# Mutating a nanobody against a bacterial toxin 50 domain

A tyrosine in a loop of the target, a Bacterial toxin 50 domain-containing protein, is the landmark of this site, offering a ring to lean against and a hydroxyl for hydrogen bonding. Much of the remaining surface is rich in lysine, histidine and asparagine. Every structure and outcome described here is a computed prediction, and none rests on a binding measurement.

Target sequence: MLDMIHSGKIRIDINPEKQNRHCKNHRLFEESKSKAIKNNYMLPSYTTIPNRELNKLLMEKSNTGIMLLVNNKFNKKEIIDFGVVIGKAFVNGRYINTKLGKVHYSKTGTHVVPYIKKEMKK

Starting nanobody sequence: EVKLVESGGGLVQPGGSLRLSCAASGFTDDIYLMGWYRQTPGKQRDLVADIISGGTANYGDSVKGRFTISRDNTKNTVYLQMNSLKPEDTAVYYCAASEYYDDDPDYWGQGTQVTVSS

Predicted structure:
């Protein structure tokens, strides 16, 4: 994580343009929701706390969660338990409150998608 | 650990066919979305096709009618049948997978080159 910050591969602070796709009542969220409805896909998750508060929590909790790996390489995503409800995730046809977020790091800033690990009978 | 293993790329003549495969392993939950993206140098990755666990598929406009996506949920494998290939289809093709629907798939393969040339 730290070496990727120093090399410029990621920035931890929230990028509002990316985060607003998951902010309820924002036009970008409404666009994502409309696309999901049209395609009969599950609805996008959304945050229920302000971006400033979310960014504060992210600064405190970054690198404390589960790093996602693909082919033995960090894929710039982390599952973090933020300790407080940060938003709602769409699971089994309804929105459910969650303290978990999937953090998407990038070189142009970060965004957080409220996350629930689905329990499905297999 | 999640792994996505692509196969089936190669060199083919215009009008020819290829079938891409991508096997996913290491997931602890069901994989909701699997799909294929392609990228040419200097451009962003474009959606070619994706398919959800229930079988609903979506295609990019440039490949509708020529490409068919399918998946085998028991093997966590997605396939892309590419027919009537054109030089414009030349790209690196990436397998992608996600446990939830969003615009940014969670997991990506290493890519497989498809080249359509005489």
């Amino acid at each position: 994580m730290l070496d990727m910050i120093h090399s410029g591969k990621i920035r931890i602070d929230i990028n509002p343009e990316k985060q607003n796709r998951h902010c309820k009542n924002h036009r970008l969220f409404e666009e994502s929701k409309s696309k999901a409805i049209k395609n009969n896909y599950m609805l996008p998750s959304y945050t229920t706390i302000p971006n400033r508060e979310l960014n504060k929590l992210l600064m405190e909790k970054s690198n404390t969660g589960i790093m996602l790996l693909v082919n033995n390489k960090f894929n710039k995503k982390e599952i973090i338990d933020f300790g407080v409800v940060i938003g709602k995730a769409f699971v089994n046809g309804r929105y459910i409150n969650t303290k978990l977020g999937k953090v998407h790091y990038s070189k142009t800033g970060t965004h957080v998608v409220p996350y629930i690990k689905k329990e499905m009978k297999k | 650990e999640v792994k996505l293993v692509e196969s089936g790329g190669g060199l083919v003549q215009p009008g020819g066919s290829l079938r891409l495969s991508c096997a996913a392993s290491g997931f602890t939950d069901d994989i909701y979305l699997m799909g294929w993206y392609r990228q040419t140098p200097g451009k962003q990755r474009d959606l070619v096709a994706d398919i959800i666990s229930g079988g609903t598929a979506n295609y990019g406009d440039s490949v509708k009618g020529r490409f068919t996506i399918s998946r085998d949920n028991t093997k966590n494998t997605v396939y892309l049948q590419m027919n009537s290939l054109k030089p414009e289809d030349t790209a690196v093709y990436y397998c992608a997978a996600s446990e939830y629907y969003d615009d940014d798939p969670d997991y990506w393969g290493q890519g497989t080159q498809v080249t359509v040339s005489s």

Residues are numbered sequentially along each chain, without an antibody numbering scheme, and all mutations are in the binder.

In the starting model, target Tyr41 meets the binder's Asp50 and Ile52, from the CDR2 loop, and Tyr101, from CDR3. Neighboring target Met42 lies against binder Tyr32 and Tyr100. Further along CDR3, Asp104 hydrogen-bonds to target His104, Asp106 pairs with target lysines, and Tyr107 rests on target Leu68 and Val70. The binder's first two residues reach the target loop around Asn71. This design is the first running best.

1. What happens when Asp103 in CDR3 is mutated to Arg? The modelled interface deteriorates, and the starting design stays. Asp103 only grazes target Arg21 and Ser32, yet the arginine variant cannot be placed on the target with confidence. A likely reason is that the mutation removes a negative charge from a basic neighborhood and adds a repelling positive one.

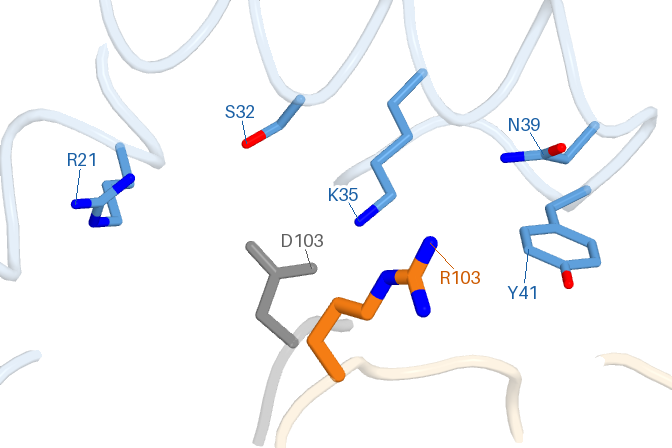
Asp103 to Arg is shown with the old side chain in gray, the new one in orange and target residues, including Arg21, Ser32 and Lys35, in blue. Throughout, dashed lines are the polar contacts of just the one model drawn; the discussion ignores those that don't recur across predictions.

2. How does the complex respond to Asp106 to Leu, also in CDR3? This mutation is predicted to destabilize it and is dropped. Asp106 forms salt bridges with target Lys77 and Lys102, plus backbone hydrogen bonds to target Asn75 and Lys77, whereas the variant has no reliable pose. Leucine is similar in shape but uncharged, so it probably leaves the lysines without a partner.

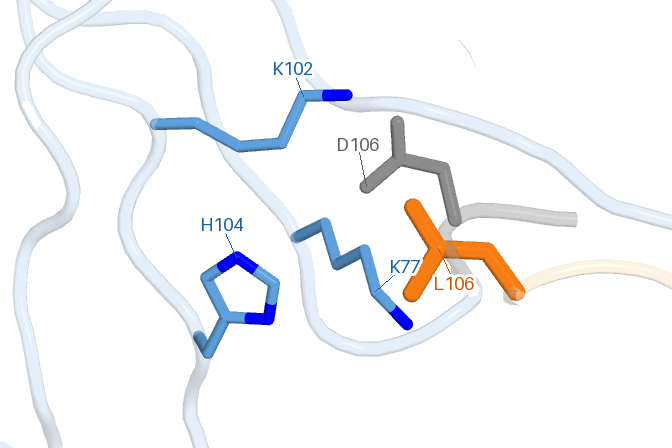
Asp106 to Leu is shown beside target Lys77, Lys102 and His104.

3. What does Asp29 to Ser do in CDR1? The modelled interface deteriorates, so aspartate is retained. Asp29 makes only glancing contact with target Tyr115, Lys117 and Lys118, and with serine the binder's placement becomes uncertain. Such faint contacts explain little, although an acid can attract nearby lysines without touching them closely.

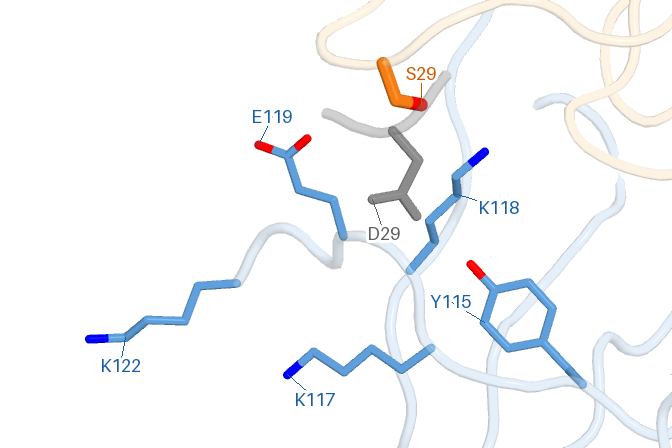
Asp29 to Ser appears with target residues including Tyr115, Lys117 and Lys118.

4. How does Asn58 to Leu in CDR2 fare? It is predicted to destabilize the complex and is set aside. Asn58 sits just within reach of target Asn39 and Tyr41, while the leucine variant yields no trustworthy arrangement. This edge of the site may prefer a neutral amide, which can hydrogen-bond, to a hydrocarbon of similar size.

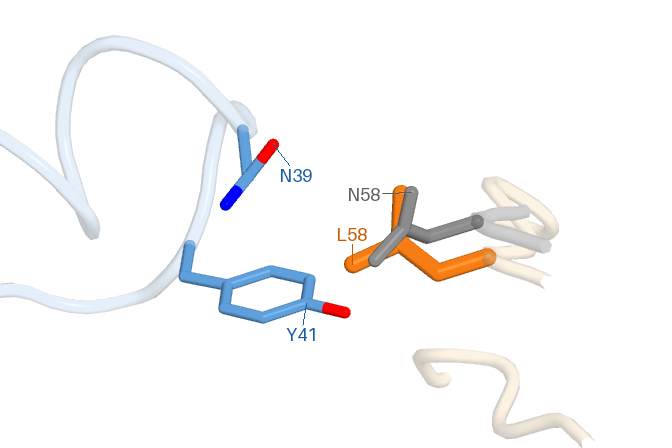
Asn58 to Leu is drawn near target Asn39 and Tyr41.

5. What follows from Ile52 to Thr in CDR2? The modelled interface improves, and this variant becomes the running best. Threonine lies against target Tyr41 as isoleucine does. Around it, binder Asp50 now presses on that tyrosine too and binder Asn58 gains a hydrogen bond to the backbone of target Asn39, although binder Asp106 loses its salt bridge to target Lys77. The smaller side chain plausibly lets CDR2 settle closer.

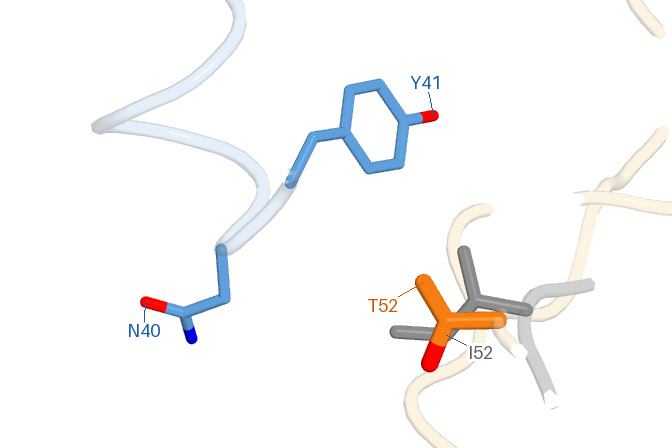
Ile52 to Thr is shown with target Asn40 and Tyr41.

6. What is the effect of pairing Asp30 to Glu with Ile31 to Leu in CDR1? Together they are predicted to stabilize the complex, and both are carried forward. Position 30 trades a salt bridge with target Lys118 for a faint touch, and position 31 has no lasting contact in either form. Elsewhere, binder Leu4 gains contact with target Val70 and a backbone hydrogen bond to target Asn71, and binder Asp102 bonds to target His111. Links from binder Asp29 to target Lys121 and from binder Asp106 to target Asn75 disappear. The benefit seems indirect and cannot be assigned to either mutation alone.

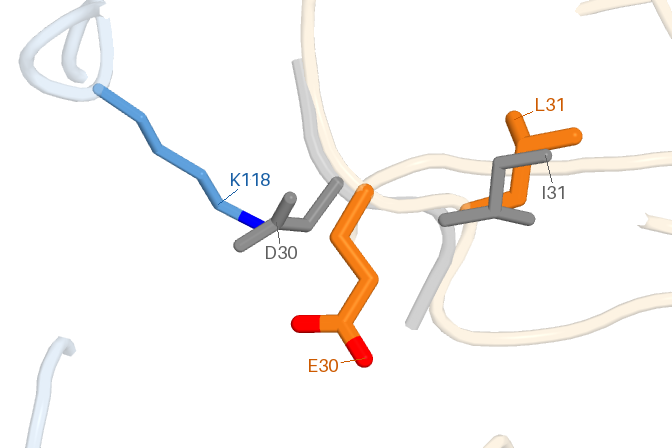
Asp30 to Glu and Ile31 to Leu appear with target Lys118.

7. What about Asp29 to Glu together with Leu33 to Trp, both in CDR1? The modelled interface deteriorates sharply, and neither is kept. In the running best, Asp29 hydrogen-bonds to target Tyr115 and rests against target Lys118, while Leu33 touches target Tyr41. The variant finds no convincing pose. Charge is preserved, so added length or bulk is the likely problem, at either position or both.

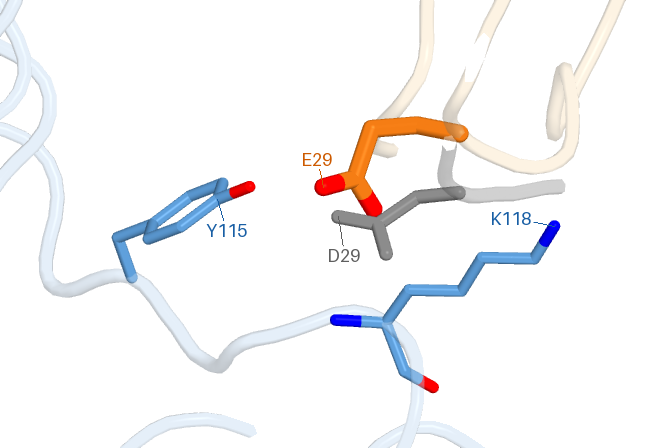
Asp29 to Glu is drawn beside target Tyr115 and Lys118.

8. Does Thr56 to Ser in CDR2 make a difference? Yes, the modelled interface improves, and Ser56 joins the running best. Threonine brushes target Asn39 and Asn40, whereas serine, lacking a methyl group, brushes only Asn40. Binder Asp29 gains a hydrogen bond to the backbone of target Lys118, and binder Asn58 stops leaning on target Tyr41. These scattered changes offer no clear explanation.

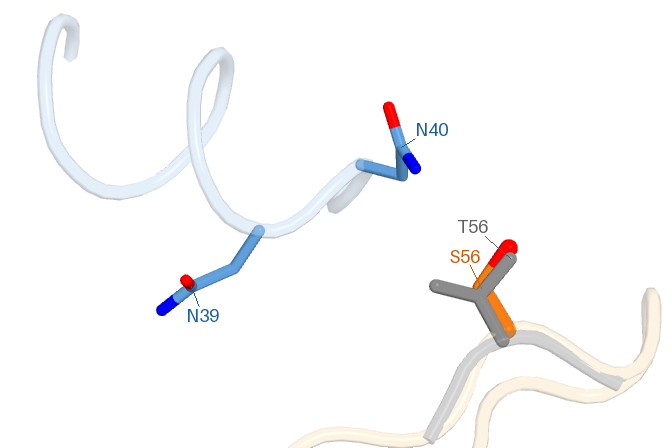
Thr56 to Ser is shown near target Asn39 and Asn40.

9. How do Leu33 to Phe in CDR1 and Asp104 to Gln in CDR3 act together? They are predicted to destabilize the complex greatly and are discarded. Phe33 keeps leucine's contact with target Tyr41. Binder Asp104, however, has a salt bridge to target Lys77 and hydrogen bonds to target His104, and glutamine holds no steady contact at all. Other contacts rearrange, with binder Leu4 leaving target Val70 and binder Asp106 engaging target Lys77. Losing the acid is a plausible cause, but the two mutations are not tested separately.

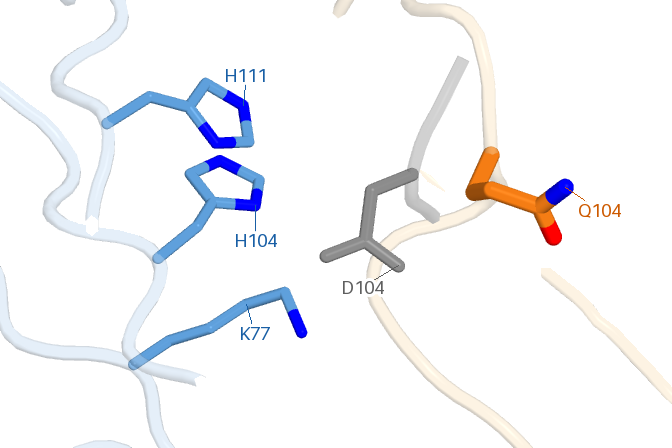
Binder Asp104 to Gln appears with target Lys77, His104 and His111.

10. What comes of Thr52 to Arg with Asn58 to Phe in CDR2? The modelled interface deteriorates severely, leaving the running best unchanged. Thr52 sits against target Tyr41 and Asn58 bonds to the backbone of target Asn39, but the variant has no dependable placement. Both replacements are larger and may crowd the target, and phenylalanine's side chain cannot supply that hydrogen bond.

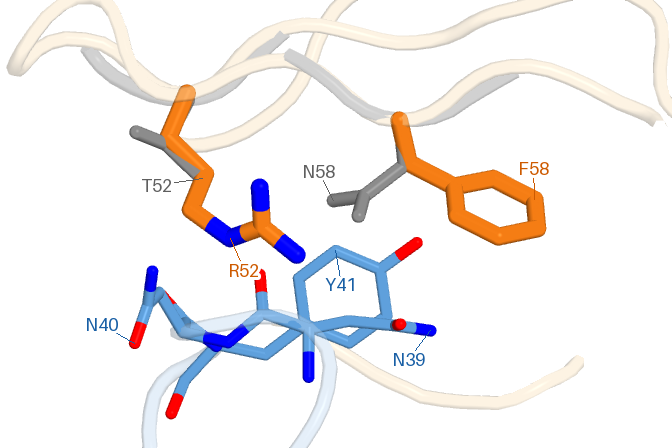
Thr52 to Arg and Asn58 to Phe are overlaid on the earlier design's pose, beside target Asn39, Asn40 and Tyr41.

11. Where do Tyr32 to Trp and Leu33 to Tyr in CDR1 lead? The pair is predicted to destabilize the complex strongly and is not adopted. Tyr32 hydrogen-bonds to the backbone of target Asn40 and Met42 and nestles against target Tyr41 and Met42, with Leu33 also touching Tyr41. No credible pose emerges for the variant. Tryptophan lacks the hydroxyl and both mutations add bulk, so either could spoil the fit.

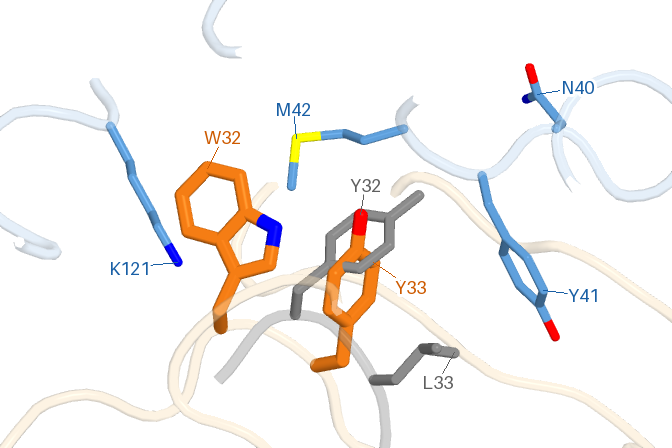
Tyr32 to Trp and Leu33 to Tyr are shown with target Asn40, Tyr41, Met42 and Lys121.

12. What results from Ala57 to Thr in CDR2? The modelled interface is about as good as before, and the running best keeps alanine. Neither side chain engages the target consistently, which probably explains the tolerance. Binder Tyr32 loses its hydrogen bond to the backbone of target Asn40, with no evident net cost.

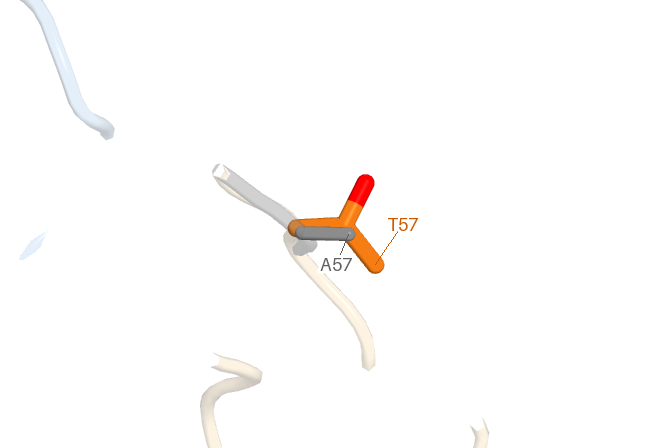
Ala57 to Thr is shown with no target residue near enough to draw.

13. How does Asp29 to Phe in CDR1 affect the model? The interface deteriorates markedly in the prediction, and the mutation is rejected. Asp29 hydrogen-bonds to target Tyr115 and to the backbone of target Lys118, while the variant cannot be positioned reliably. A bulky nonpolar ring can make neither bond and presumably suits this lysine-rich stretch poorly.

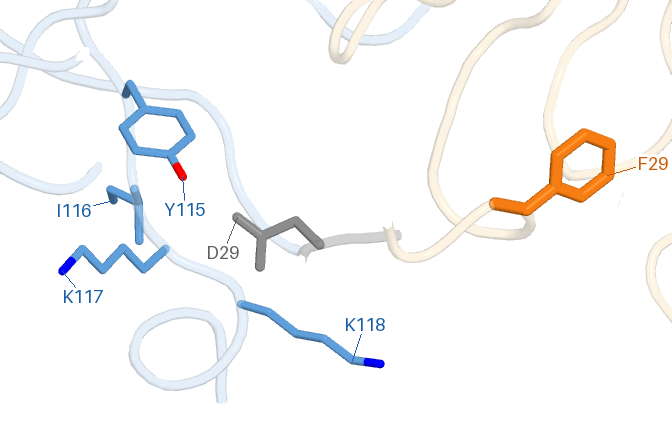
Asp29 to Phe is overlaid on the earlier design's pose, near target Tyr115, Ile116, Lys117 and Lys118.

14. What if the mutation is Thr52 to Tyr in CDR2? It is predicted to destabilize the complex substantially, so threonine stays. Thr52 fits against target Tyr41, whereas tyrosine leaves the binding pose unresolved. Aromatic rings can stack, but they need room. Taken with the isoleucine and arginine variants, this result suggests that position 52 has little to spare.

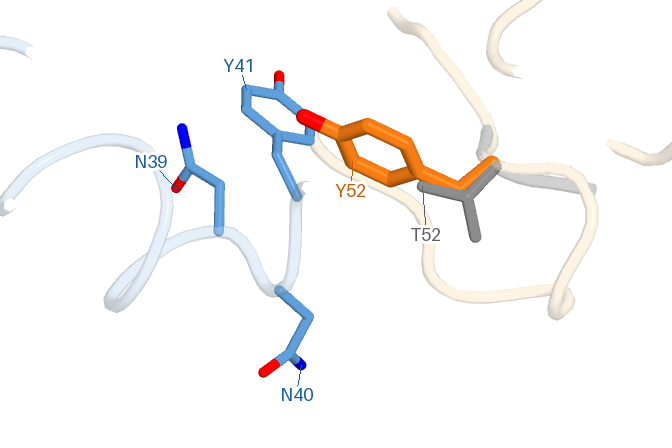
Thr52 to Tyr is superimposed on the earlier design's pose, with target Asn39, Asn40 and Tyr41.

15. What do Ser56 to Thr in CDR2 and Asp103 to Gly in CDR3 do in combination? The modelled interface deteriorates steeply, and both are dropped. In the running best, Asp103 forms salt bridges with target Arg21 and Lys35, and glycine keeps neither. Thr56 regains a light touch on target Asn39. Binder Leu4 lets go of target Val70 and Asn71, while binder Glu1 gains contact with target Asn72. Restoring threonine undoes the gain of variant 8, and the lost salt bridges probably add to the cost.

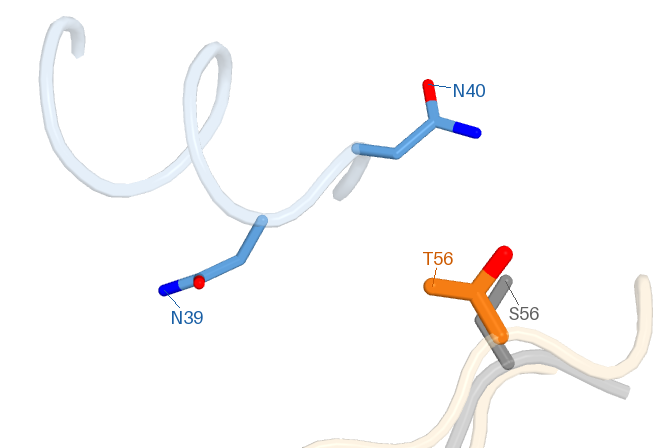
Ser56 to Thr appears beside target Asn39 and Asn40.

16. How is Asn58 to Asp in CDR2 received? It is predicted to destabilize the complex severely and is not kept. Asn58 lies against target Asn39 and hydrogen-bonds to its backbone, but the aspartate variant has no assured pose. The two side chains are nearly identical in shape, so the likely explanation is the loss of the amide's hydrogen-bond donor, the added charge, or both.

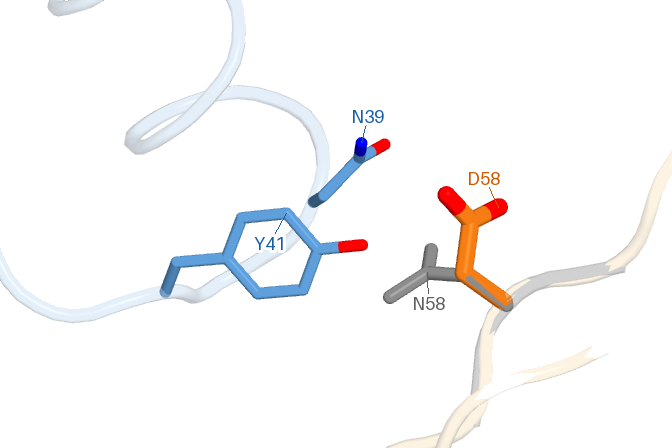
Asn58 to Asp is overlaid on the earlier design's pose, next to target Asn39 and Tyr41.

17. What happens with Asp50 to Ser in CDR2 plus Asp104 to Gly in CDR3? The modelled interface deteriorates greatly, and the running best stands. Asp50 touches and hydrogen-bonds to target Tyr41, while binder Asp104 engages target Lys77 and His104. With both shortened, the binder's position is uncertain. The variant probably weakens two separate attachment points, in unknown proportions.

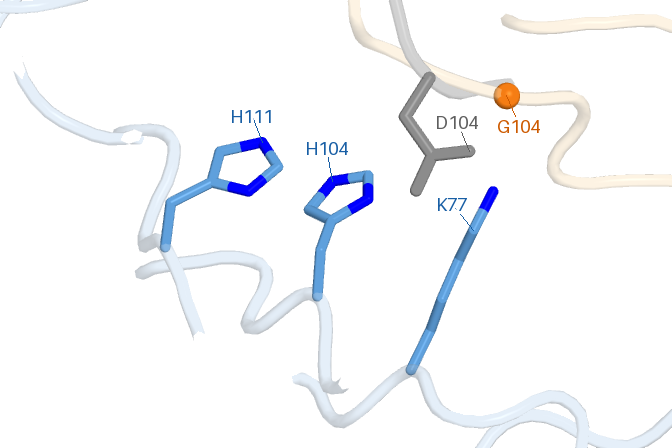
Binder Asp104 to Gly is drawn with target Lys77, His104 and His111.

18. How does Asp29 to Phe in CDR1 behave alongside Ala57 to Thr in CDR2? The combination is predicted to destabilize the complex heavily and is set aside. It removes the side chain that bonds to target Tyr115 and Lys118, and no reliable pose remains. Ala57 has no steady contact to lose. Since variants 12 and 13 test each mutation alone, Phe29 is the probable cause.

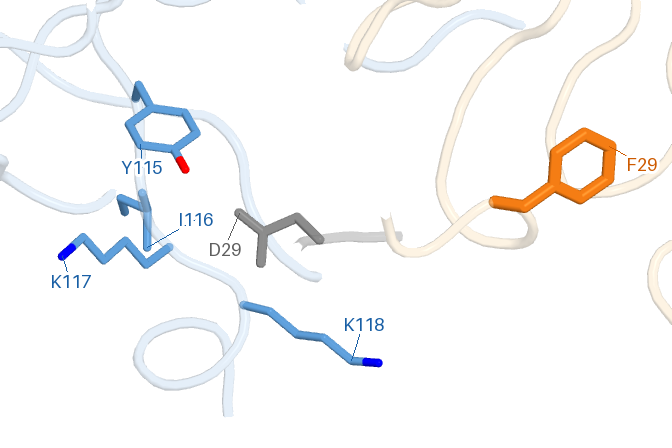
Asp29 to Phe is superimposed on the earlier design's pose, beside target Tyr115 through Lys118.

19. What is the outcome of Asp29 to Tyr in CDR1 with Asp50 to Met in CDR2? The modelled interface deteriorates sharply, and neither is carried forward. The binder shifts on the target. Tyr29 lacks aspartate's bonds to target Tyr115 and Lys118 and merely skims target Tyr41, while Met50 loses the hold that Asp50 has on that tyrosine. Binder Val2 and Leu4 lose their bonds to target Asn71, although binder Asp106 regains a salt bridge to target Lys77. One or both aspartates may help to set the binder's orientation.

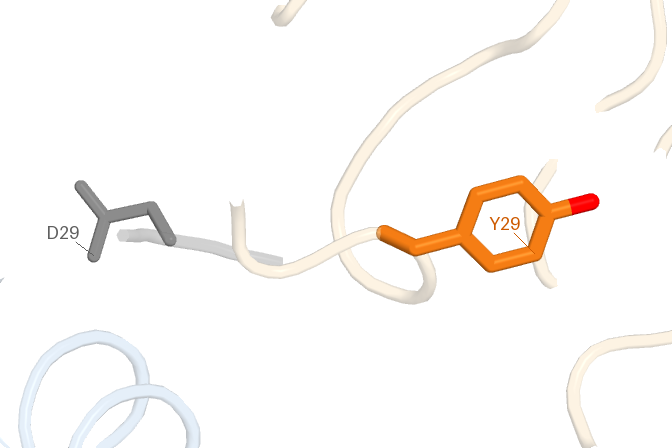
Asp29 to Tyr is shown with the old binder overlaid on the new pose and no target residue near enough to draw.

The best design overall is variant 8, which carries Asp30 to Glu, Ile31 to Leu, Ile52 to Thr and Thr56 to Ser. Its modelled interface is much improved over the start, though predicted with only moderate confidence.

Final nanobody sequence: EVKLVESGGGLVQPGGSLRLSCAASGFTDELYLMGWYRQTPGKQRDLVADITSGGSANYGDSVKGRFTISRDNTKNTVYLQMNSLKPEDTAVYYCAASEYYDDDPDYWGQGTQVTVSS

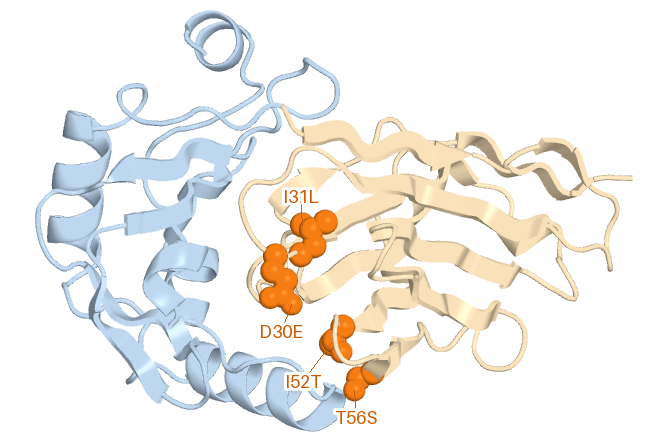
The whole final complex is shown with the target in pale blue, the binder in pale orange and the side chains that differ from the start as orange spheres.

Around target Tyr41, the predictions favor a close fit from binder Tyr32, Leu33, Asp50, Thr52 and Tyr101. Position 52 does best with a compact side chain, and position 58 with a neutral amide that can bond to the backbone of target Asn39. Binder Tyr100 and Tyr107 cover patches around target Met42 and Val70, respectively, and framework residues Val2, Leu4 and Trp108 add backbone hydrogen bonds. The roles of the CDR3 tyrosines and the framework are inferred from contacts alone.

Against the basic and histidine-bearing surface, the predictions favor short acidic side chains. Binder Asp103 pairs with target Arg21 and Lys35, binder Asp104 with target Lys77 and His104, and binder Asp106 with target Lys102, supported by the binder's untested Glu99 and Asp102. In CDR1, Asp29 is preferred beside target Tyr115 and Lys118.

The models argue against removing or reversing the charges at binder positions 29, 103 and 106, enlarging position 52, or replacing the amide at 58. Bulkier residues at 32 and 33 and loss of the aspartates at 50 and 104 also look unfavorable, though only paired mutations test them. The predicted gains come from modest changes in CDR1 and CDR2 that leave the main contacting side chains in place.